User: The target is a phage tail terminator-like protein from Paracoccus.

Target sequence: MKPSDIQSAIGRRLAMMPVALPIITPNDTASPFPAPPYLILQPRSRADIDPTMAGSAGYSEGSTIVTVVVALNTRTIAADDLAAEVKARFPKAAHLDGVTVRGSSVLSGYPDTVSWRVPVVIDWIA

Starting binder: SEEEFEKLIKEFKKYLKKFKKLTPKDLGAKAIESYEERLEFIIELYEEDPEQALNEARFDIRELKMQVENLLKEQQ

Predicted starting complex, target first:
């Protein structure tokens, strides 16, 4: 699968969150950044695997990051709750249009100049 | 095109350098690390999906410009 196909499959699953938040992808570069809270969907890593076994097709594995962006004055519990809802969309072994989720993790939050950010890493195989 | 991508990578590095210089070290350390990892990934991505790599770079540059602008405002 192409990187853009993997991004689209993950994006469609992310859009199923019960809380409606804007989802920003790099393909929306013309759009202004929304007011927090919002989500950024970006690829993080990729490797193409050429299996050593005869008859096995090659596959890709990697990770995608969903960054929960909230205003700096937001309580960290609220940001962590949004990140947990993101993680809940990507349970181990979920099948997303040819992408299989290996797992997902909420990482430590951090500030930037205008926001508090909580990363959710989604590990996949395709 | 490769020429456009080289321009974007140069611009990415330029704004990342500005961000690193302007941001307080303890405040910005994880954000800097995130942008550095993104830069390395985007360079590798260009070989697999050039159009996506251009879009990823444009997005990060736009965000870095906003970060730098905010930091410059705070120093007034």
């Amino acid at each position: 699968m192409k990187p853009s196909d993997i991004q689209s499959a993950i994006g469609r699953r992310l859009a199923m969150m019960p809380v409606a938040l804007p989802i920003i992808t790099p393909n929306d570069t013309a759009s202004p950044f929304p007011a927090p809270p919002y989500l950024i969907l970006q690829p993080r890593s990729r490797a193409d695997i050429d299996p050593t076994m005869a008859g096995s097709a090659g596959y890709s594995e990697g990770s995608t990051i969903v960054t929960v962006v909230v205003a700096l004055n937001t309580r960290t519990i609220a940001a962590d709750d949004l990140a947990a809802e993101v993680k809940a969309r990507f349970p181990k072994a979920a099948h997303l249009d040819g992408v299989t989720v290996r797992g997902s993790s909420v990482l430590s939050g951090y500030p930037d100049t205008v926001s508090w950010r909580v990363p959710v890493v989604i590990d996949w195989i395709a | 095109s490769e020429e456009e991508f080289e321009k974007l990578i140069k611009e990415f590095k330029k704004y990342l350098k500005k961000f690193k210089k302007l941001t307080p070290k303890d405040l910005g350390a994880k954000a800097i690390e995130s942008y550095e990892e993104r830069l390395e990934f985007i360079i590798e991505l260009y070989e697999e999906d050039p159009e996506q790599a251009l879009n990823e770079a444009r997005f990060d540059i736009r965000e870095l410009k906003m970060q730098v602008e905010n930091l410059l405002k705070e120093q007034q």

Model: Every structure and outcome here is a computed prediction, not an experimental measurement.

User: The first round mutates the binder with Gln67Asn. In helix 3, Gln67 packs against and hydrogen-bonds to target Asp112 and Thr113. What happens?

Model: The prediction is level, so the starting design remains the incumbent, the best so far. The shorter amide keeps its bonds to Thr113 but lets go of Asp112. New contacts elsewhere may compensate.

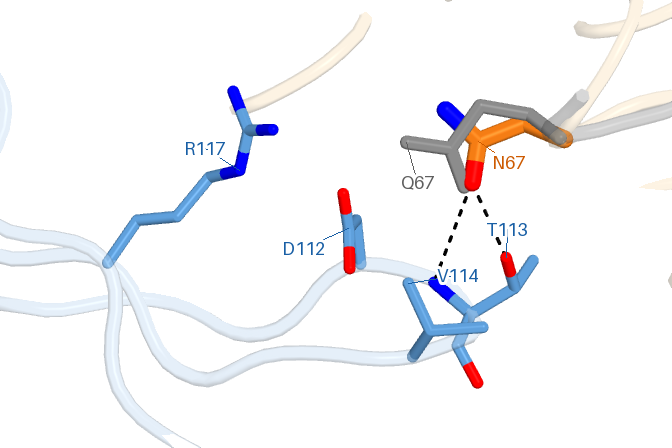
Gln67Asn near target Asp112, Thr113, Val114 and Arg117, with the old side chain gray, the new one orange and target residues blue. In every panel, a dashed line is a polar contact in that particular model; the description keeps to bonds found in a majority of the models.

User: What about Glu37His with Gln52Ser? Glu37, in helix 2, has no steady target contact, and Gln52, in helix 3, grazes target Ser4, Gln7, Pro26 and Asn27.

Model: Predicted binding hardly moves, and neither is kept. His37 hydrogen-bonds to the backbone of target Arg44, while Ser52 makes no lasting contact.

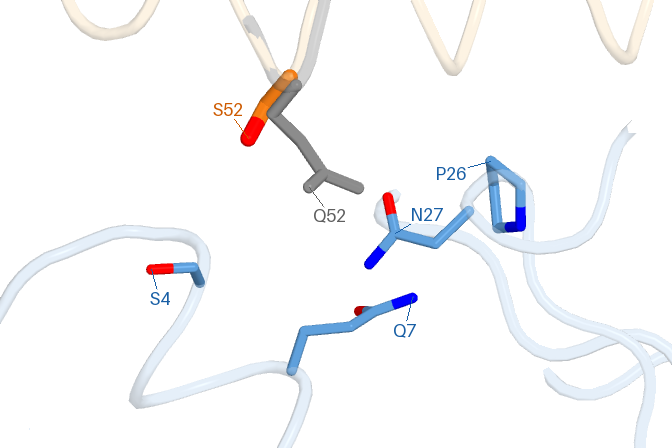
Gln52Ser with target Ser4, Gln7, Pro26 and Asn27.

User: And Phe41Glu? This helix 2 ring lies against target Pro43, Arg44 and Ser45.

Model: It comes out behind in the prediction, with no reliable placement on the target. A carboxylate probably cannot replace the broad ring's packing, even beside an arginine.

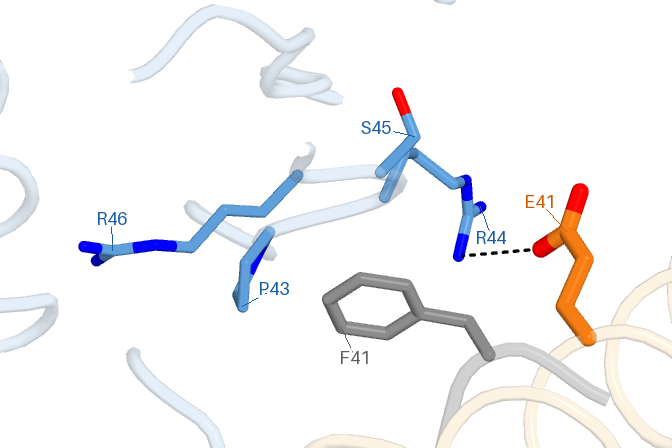
Phe41Glu with target Pro43, Arg44, Ser45 and Arg46.

User: How does Leu45Lys fare? Leu45, also in helix 2, rests on target Pro3.

Model: It ties in the prediction, so leucine stays. Lysine only brushes Pro3, which suggests this nonpolar contact contributes little.

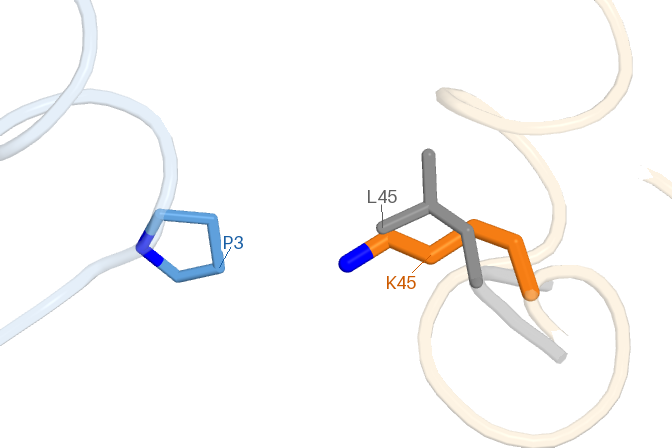
Leu45Lys with target Pro3.

User: Next is Phe59Ser, in helix 3. Phe59 contacts target Ile24, Pro26, Phe33, Ile40 and Gln42.

Model: This is a poorer predicted binder, and its position on the target becomes uncertain. Small, polar serine likely leaves that largely hydrophobic patch uncovered.

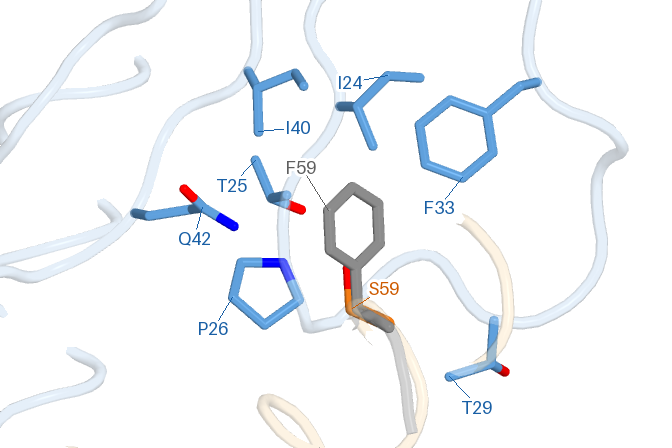
Phe59Ser with target Ile24, Thr25, Pro26, Thr29, Phe33, Ile40 and Gln42.

User: What of Glu56Phe? Glu56, in helix 3, sits against target Pro26 and Pro43.

Model: The incumbent stays ahead in the prediction, and the variant has no dependable docked arrangement. Rings often pack well on proline, but this one may be too bulky for the space.

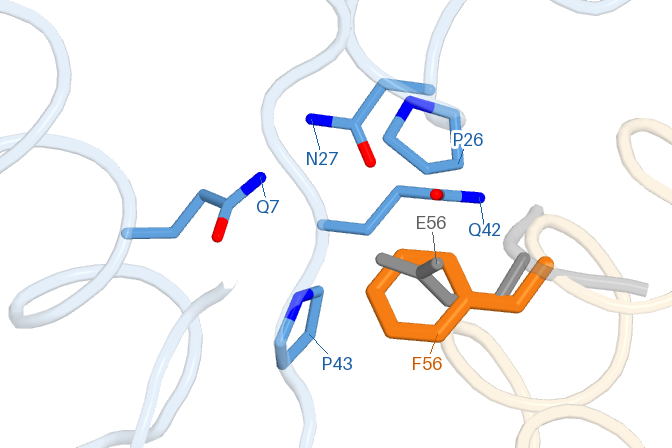
Glu56Phe with target Gln7, Pro26, Asn27, Gln42 and Pro43.

User: Then Ser34His, in helix 2, where serine just brushes target Tyr110?

Model: It comes out ahead in the prediction and becomes the incumbent. His34 only skims target Gln42, Ile65 and Tyr110. Elsewhere, binder Glu37 forms a salt bridge with target Arg44, and binder Asn70 meets target Thr113. Both also appear in the tied first round, so the contacts leave the gain unexplained.

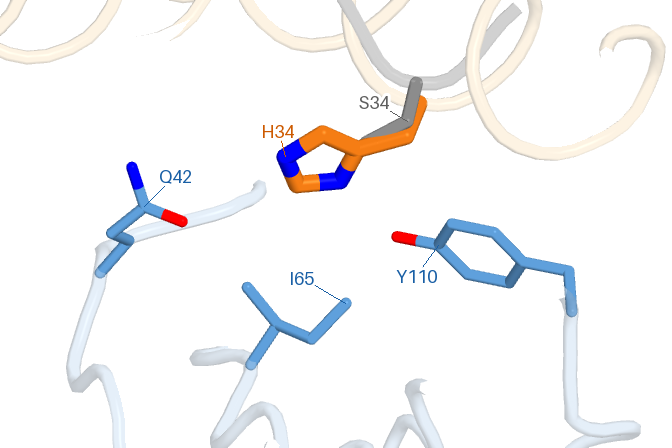
Ser34His with target Gln42, Ile65 and Tyr110.

User: What does Glu37Thr do, now that Glu37 pairs with target Arg44?

Model: It gives a better predicted binder and is carried forward. Thr37 hardly reaches Arg44, so the salt bridge appears dispensable, perhaps because water competes for exposed charges. Binder Arg62 also shifts its bonds around target Ala30 and Ser31, but the cause of the gain is unclear.

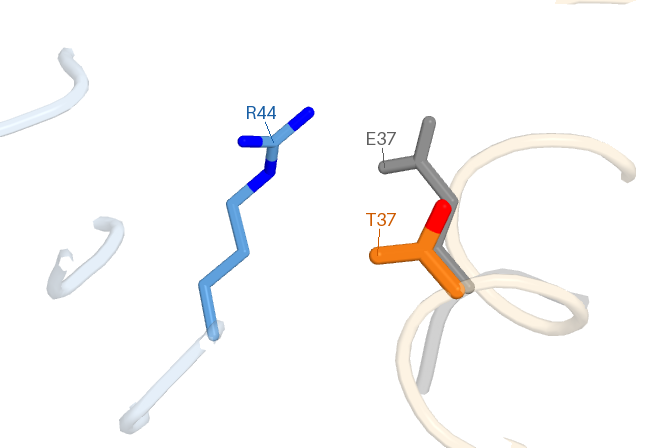
Glu37Thr with target Arg44.

User: And Arg38Tyr? In helix 2, Arg38 leans on target Gln42 and hydrogen-bonds to the backbone of target Pro43.

Model: It falls far behind in the prediction. Tyrosine keeps both interactions and adds packing on target Pro43, Arg44 and Ile65, so lost contacts are not the explanation. Arginine's charge or flexibility may be what matters.

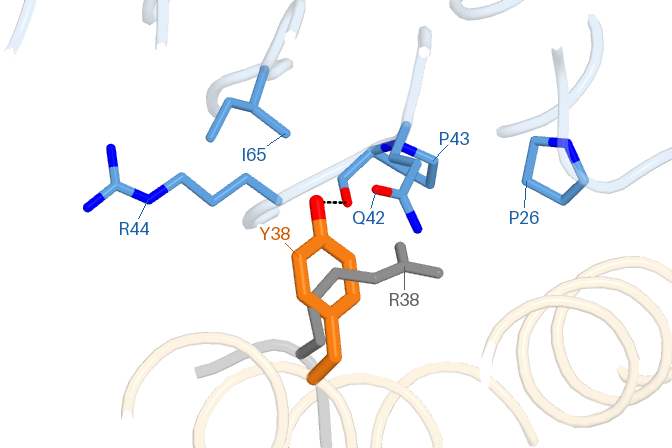
Arg38Tyr with target Pro26, Gln42, Pro43, Arg44 and Ile65.

User: How about Gln52His? Gln52 lightly touches target Ser4 and Asn27.

Model: The prediction is essentially unchanged, and glutamine stays. Histidine settles against target Pro3 and Ser4, but this position seems tolerant, as the earlier serine also suggests.

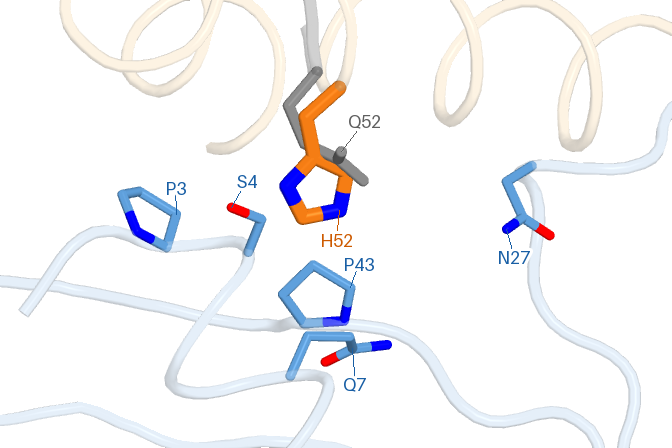
Gln52His with target Pro3, Ser4, Gln7, Asn27 and Pro43.

User: What happens with Glu63Gln? Glu63, in helix 3, packs on target Phe33 and forms a salt bridge with target Arg117.

Model: The two are predicted to bind about equally, so Glu63 remains. Glutamine keeps the packing and hydrogen-bonds to Arg117, suggesting that a neutral polar group of the same length suffices.

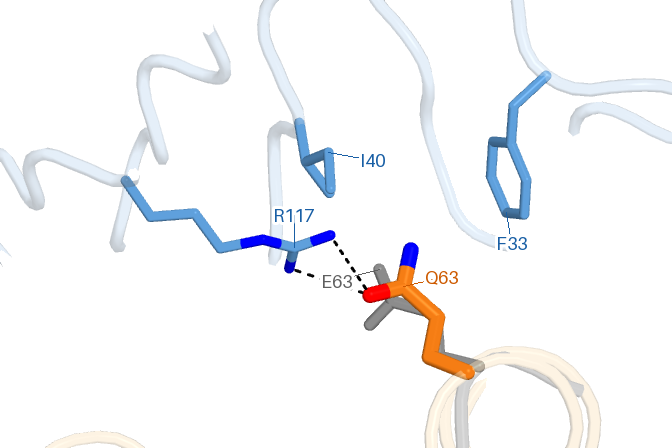
Glu63Gln with target Phe33, Ile40 and Arg117.

User: And Arg38Phe, replacing the arginine that contacts target Gln42 and Pro43?

Model: The result is a much poorer predicted binder. The ring lies on target Gln42, Pro43 and Arg44 without the backbone hydrogen bond. Since tyrosine keeps that bond and also fares badly, the likelier problem is exchanging a flexible cation for a rigid ring.

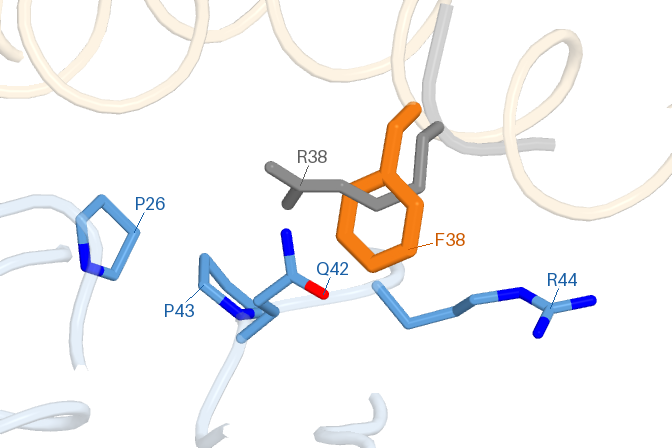
Arg38Phe with target Pro26, Gln42, Pro43 and Arg44.

User: What about Tyr35Arg with Glu56Lys? Tyr35, in helix 2, grazes target Arg117, and Glu56 packs on target Pro26 and Pro43.

Model: The pair lands far behind in the prediction. Arg35 forms a salt bridge with target Asp112, and Lys56 keeps only Pro43. Binder Arg38 loses its usual contacts, and both it and Arg35 sit near target Arg117. Crowded positive charge may be responsible, though neither mutation can be blamed separately.

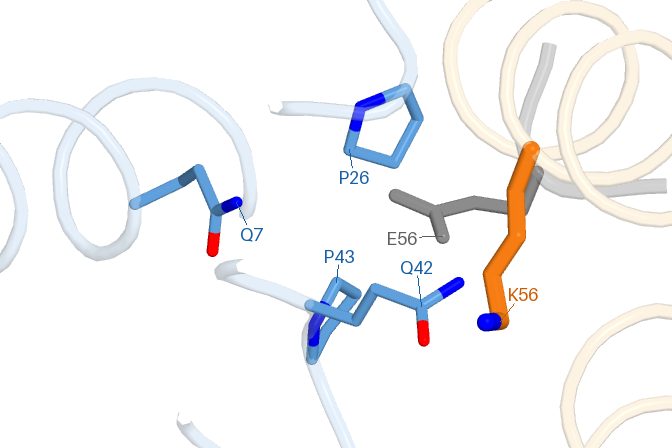
Glu56Lys with target Gln7, Pro26, Gln42 and Pro43.

User: Now Gln67Asn on the current incumbent, where Gln67 still bonds to target Asp112 and Thr113?

Model: This time it is a better predicted binder, and it is kept. Asn67 packs on both and hydrogen-bonds to Thr113's side chain and backbone, while binder Met66 gains contact with target Val114. The shorter amide may let the helix sit more snugly. Given the earlier tie, any benefit seems to depend on the surrounding sequence.

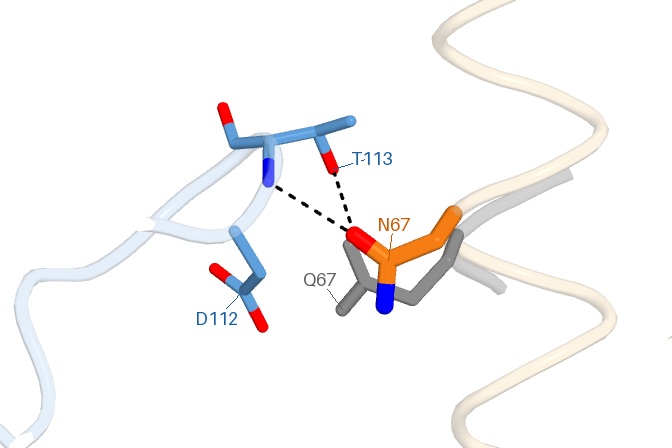
Gln67Asn with target Asp112 and Thr113.

User: How do Gly28Phe and Glu56Asn fare together? Gly28, in helix 2, has no steady target contact, and Glu56 still rests on target Pro26 and Pro43.

Model: They come out ahead in the prediction, and both join the incumbent. Phe28 covers target Pro111, Asp112 and Thr113, while compact Asn56 retains both prolines. The added packing could explain the gain, but so could the change at 56, and no variant separates them.

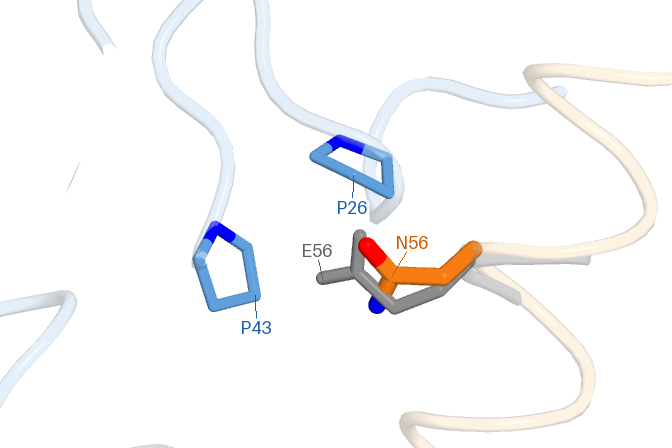
Glu56Asn with target Pro26 and Pro43.

User: And Met66Ile with Asn70His, in helix 3? Met66 touches target Val114, and Asn70 packs against and hydrogen-bonds to target Thr113.

Model: The prediction is a draw, so neither is adopted. Ile66 adds contact with target Phe33, and His70 packs on Thr113 and Val114 but loses the hydrogen bond. The gains and losses may cancel.

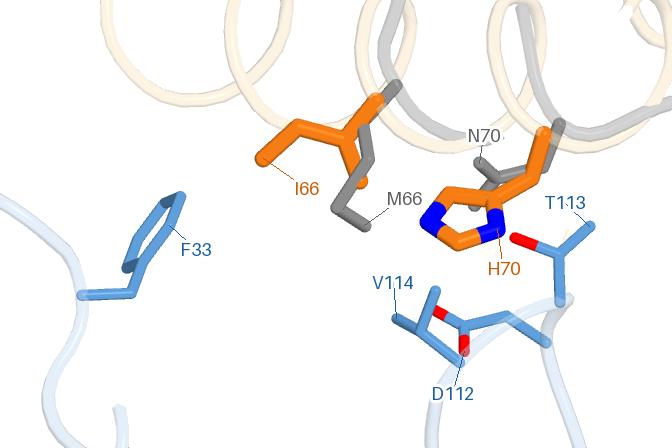
Met66Ile and Asn70His with target Phe33, Asp112, Thr113 and Val114.

User: Which design is best overall?

Model: The one carrying Gly28Phe, Ser34His, Glu37Thr, Glu56Asn and Gln67Asn. It is a far better predicted binder than the start, with a confidently modelled interface.

Final binder: SEEEFEKLIKEFKKYLKKFKKLTPKDLFAKAIEHYETRLEFIIELYEEDPEQALNNARFDIRELKMNVENLLKEQQ

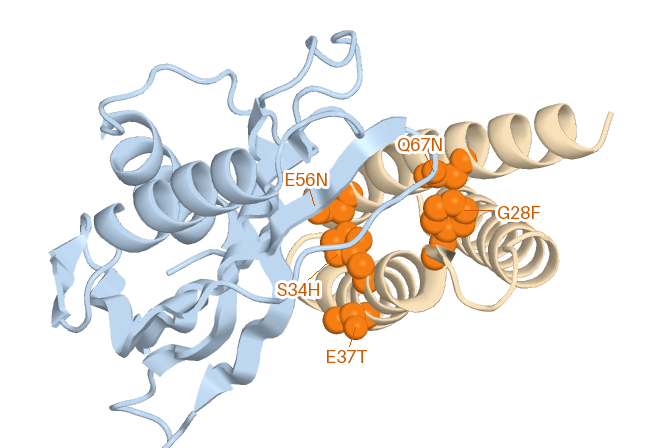
The final complex, with the target pale blue, the binder pale orange and side chains that differ from the start as orange spheres.

User: What does this target want from a binder?

Model: The predictions favor two aromatic anchors on the binder: Phe41 against target residues 43 to 45, and Phe59 on the hydrophobic patch of target Ile24, Pro26, Phe33 and Ile40. They also favor long, flexible Arg38 beside target Gln42 and Pro43.

Along the target loop from Pro111 to Thr113, they favor a short amide at binder position 67, at least alongside His34 and Thr37, two gains without a clear explanation. A ring at 28 is favored as a pair with compact, neutral Asn56. Binder positions 45, 52 and 63 tolerate the changes tried, and the salt bridges at 37 and 63 appear optional.

The predictions argue against glutamate at binder position 41, serine at 59, rings at 38 or 56, and adding positive charges at 35 and 56 together. Extra contacts alone do not ensure a better predicted binder.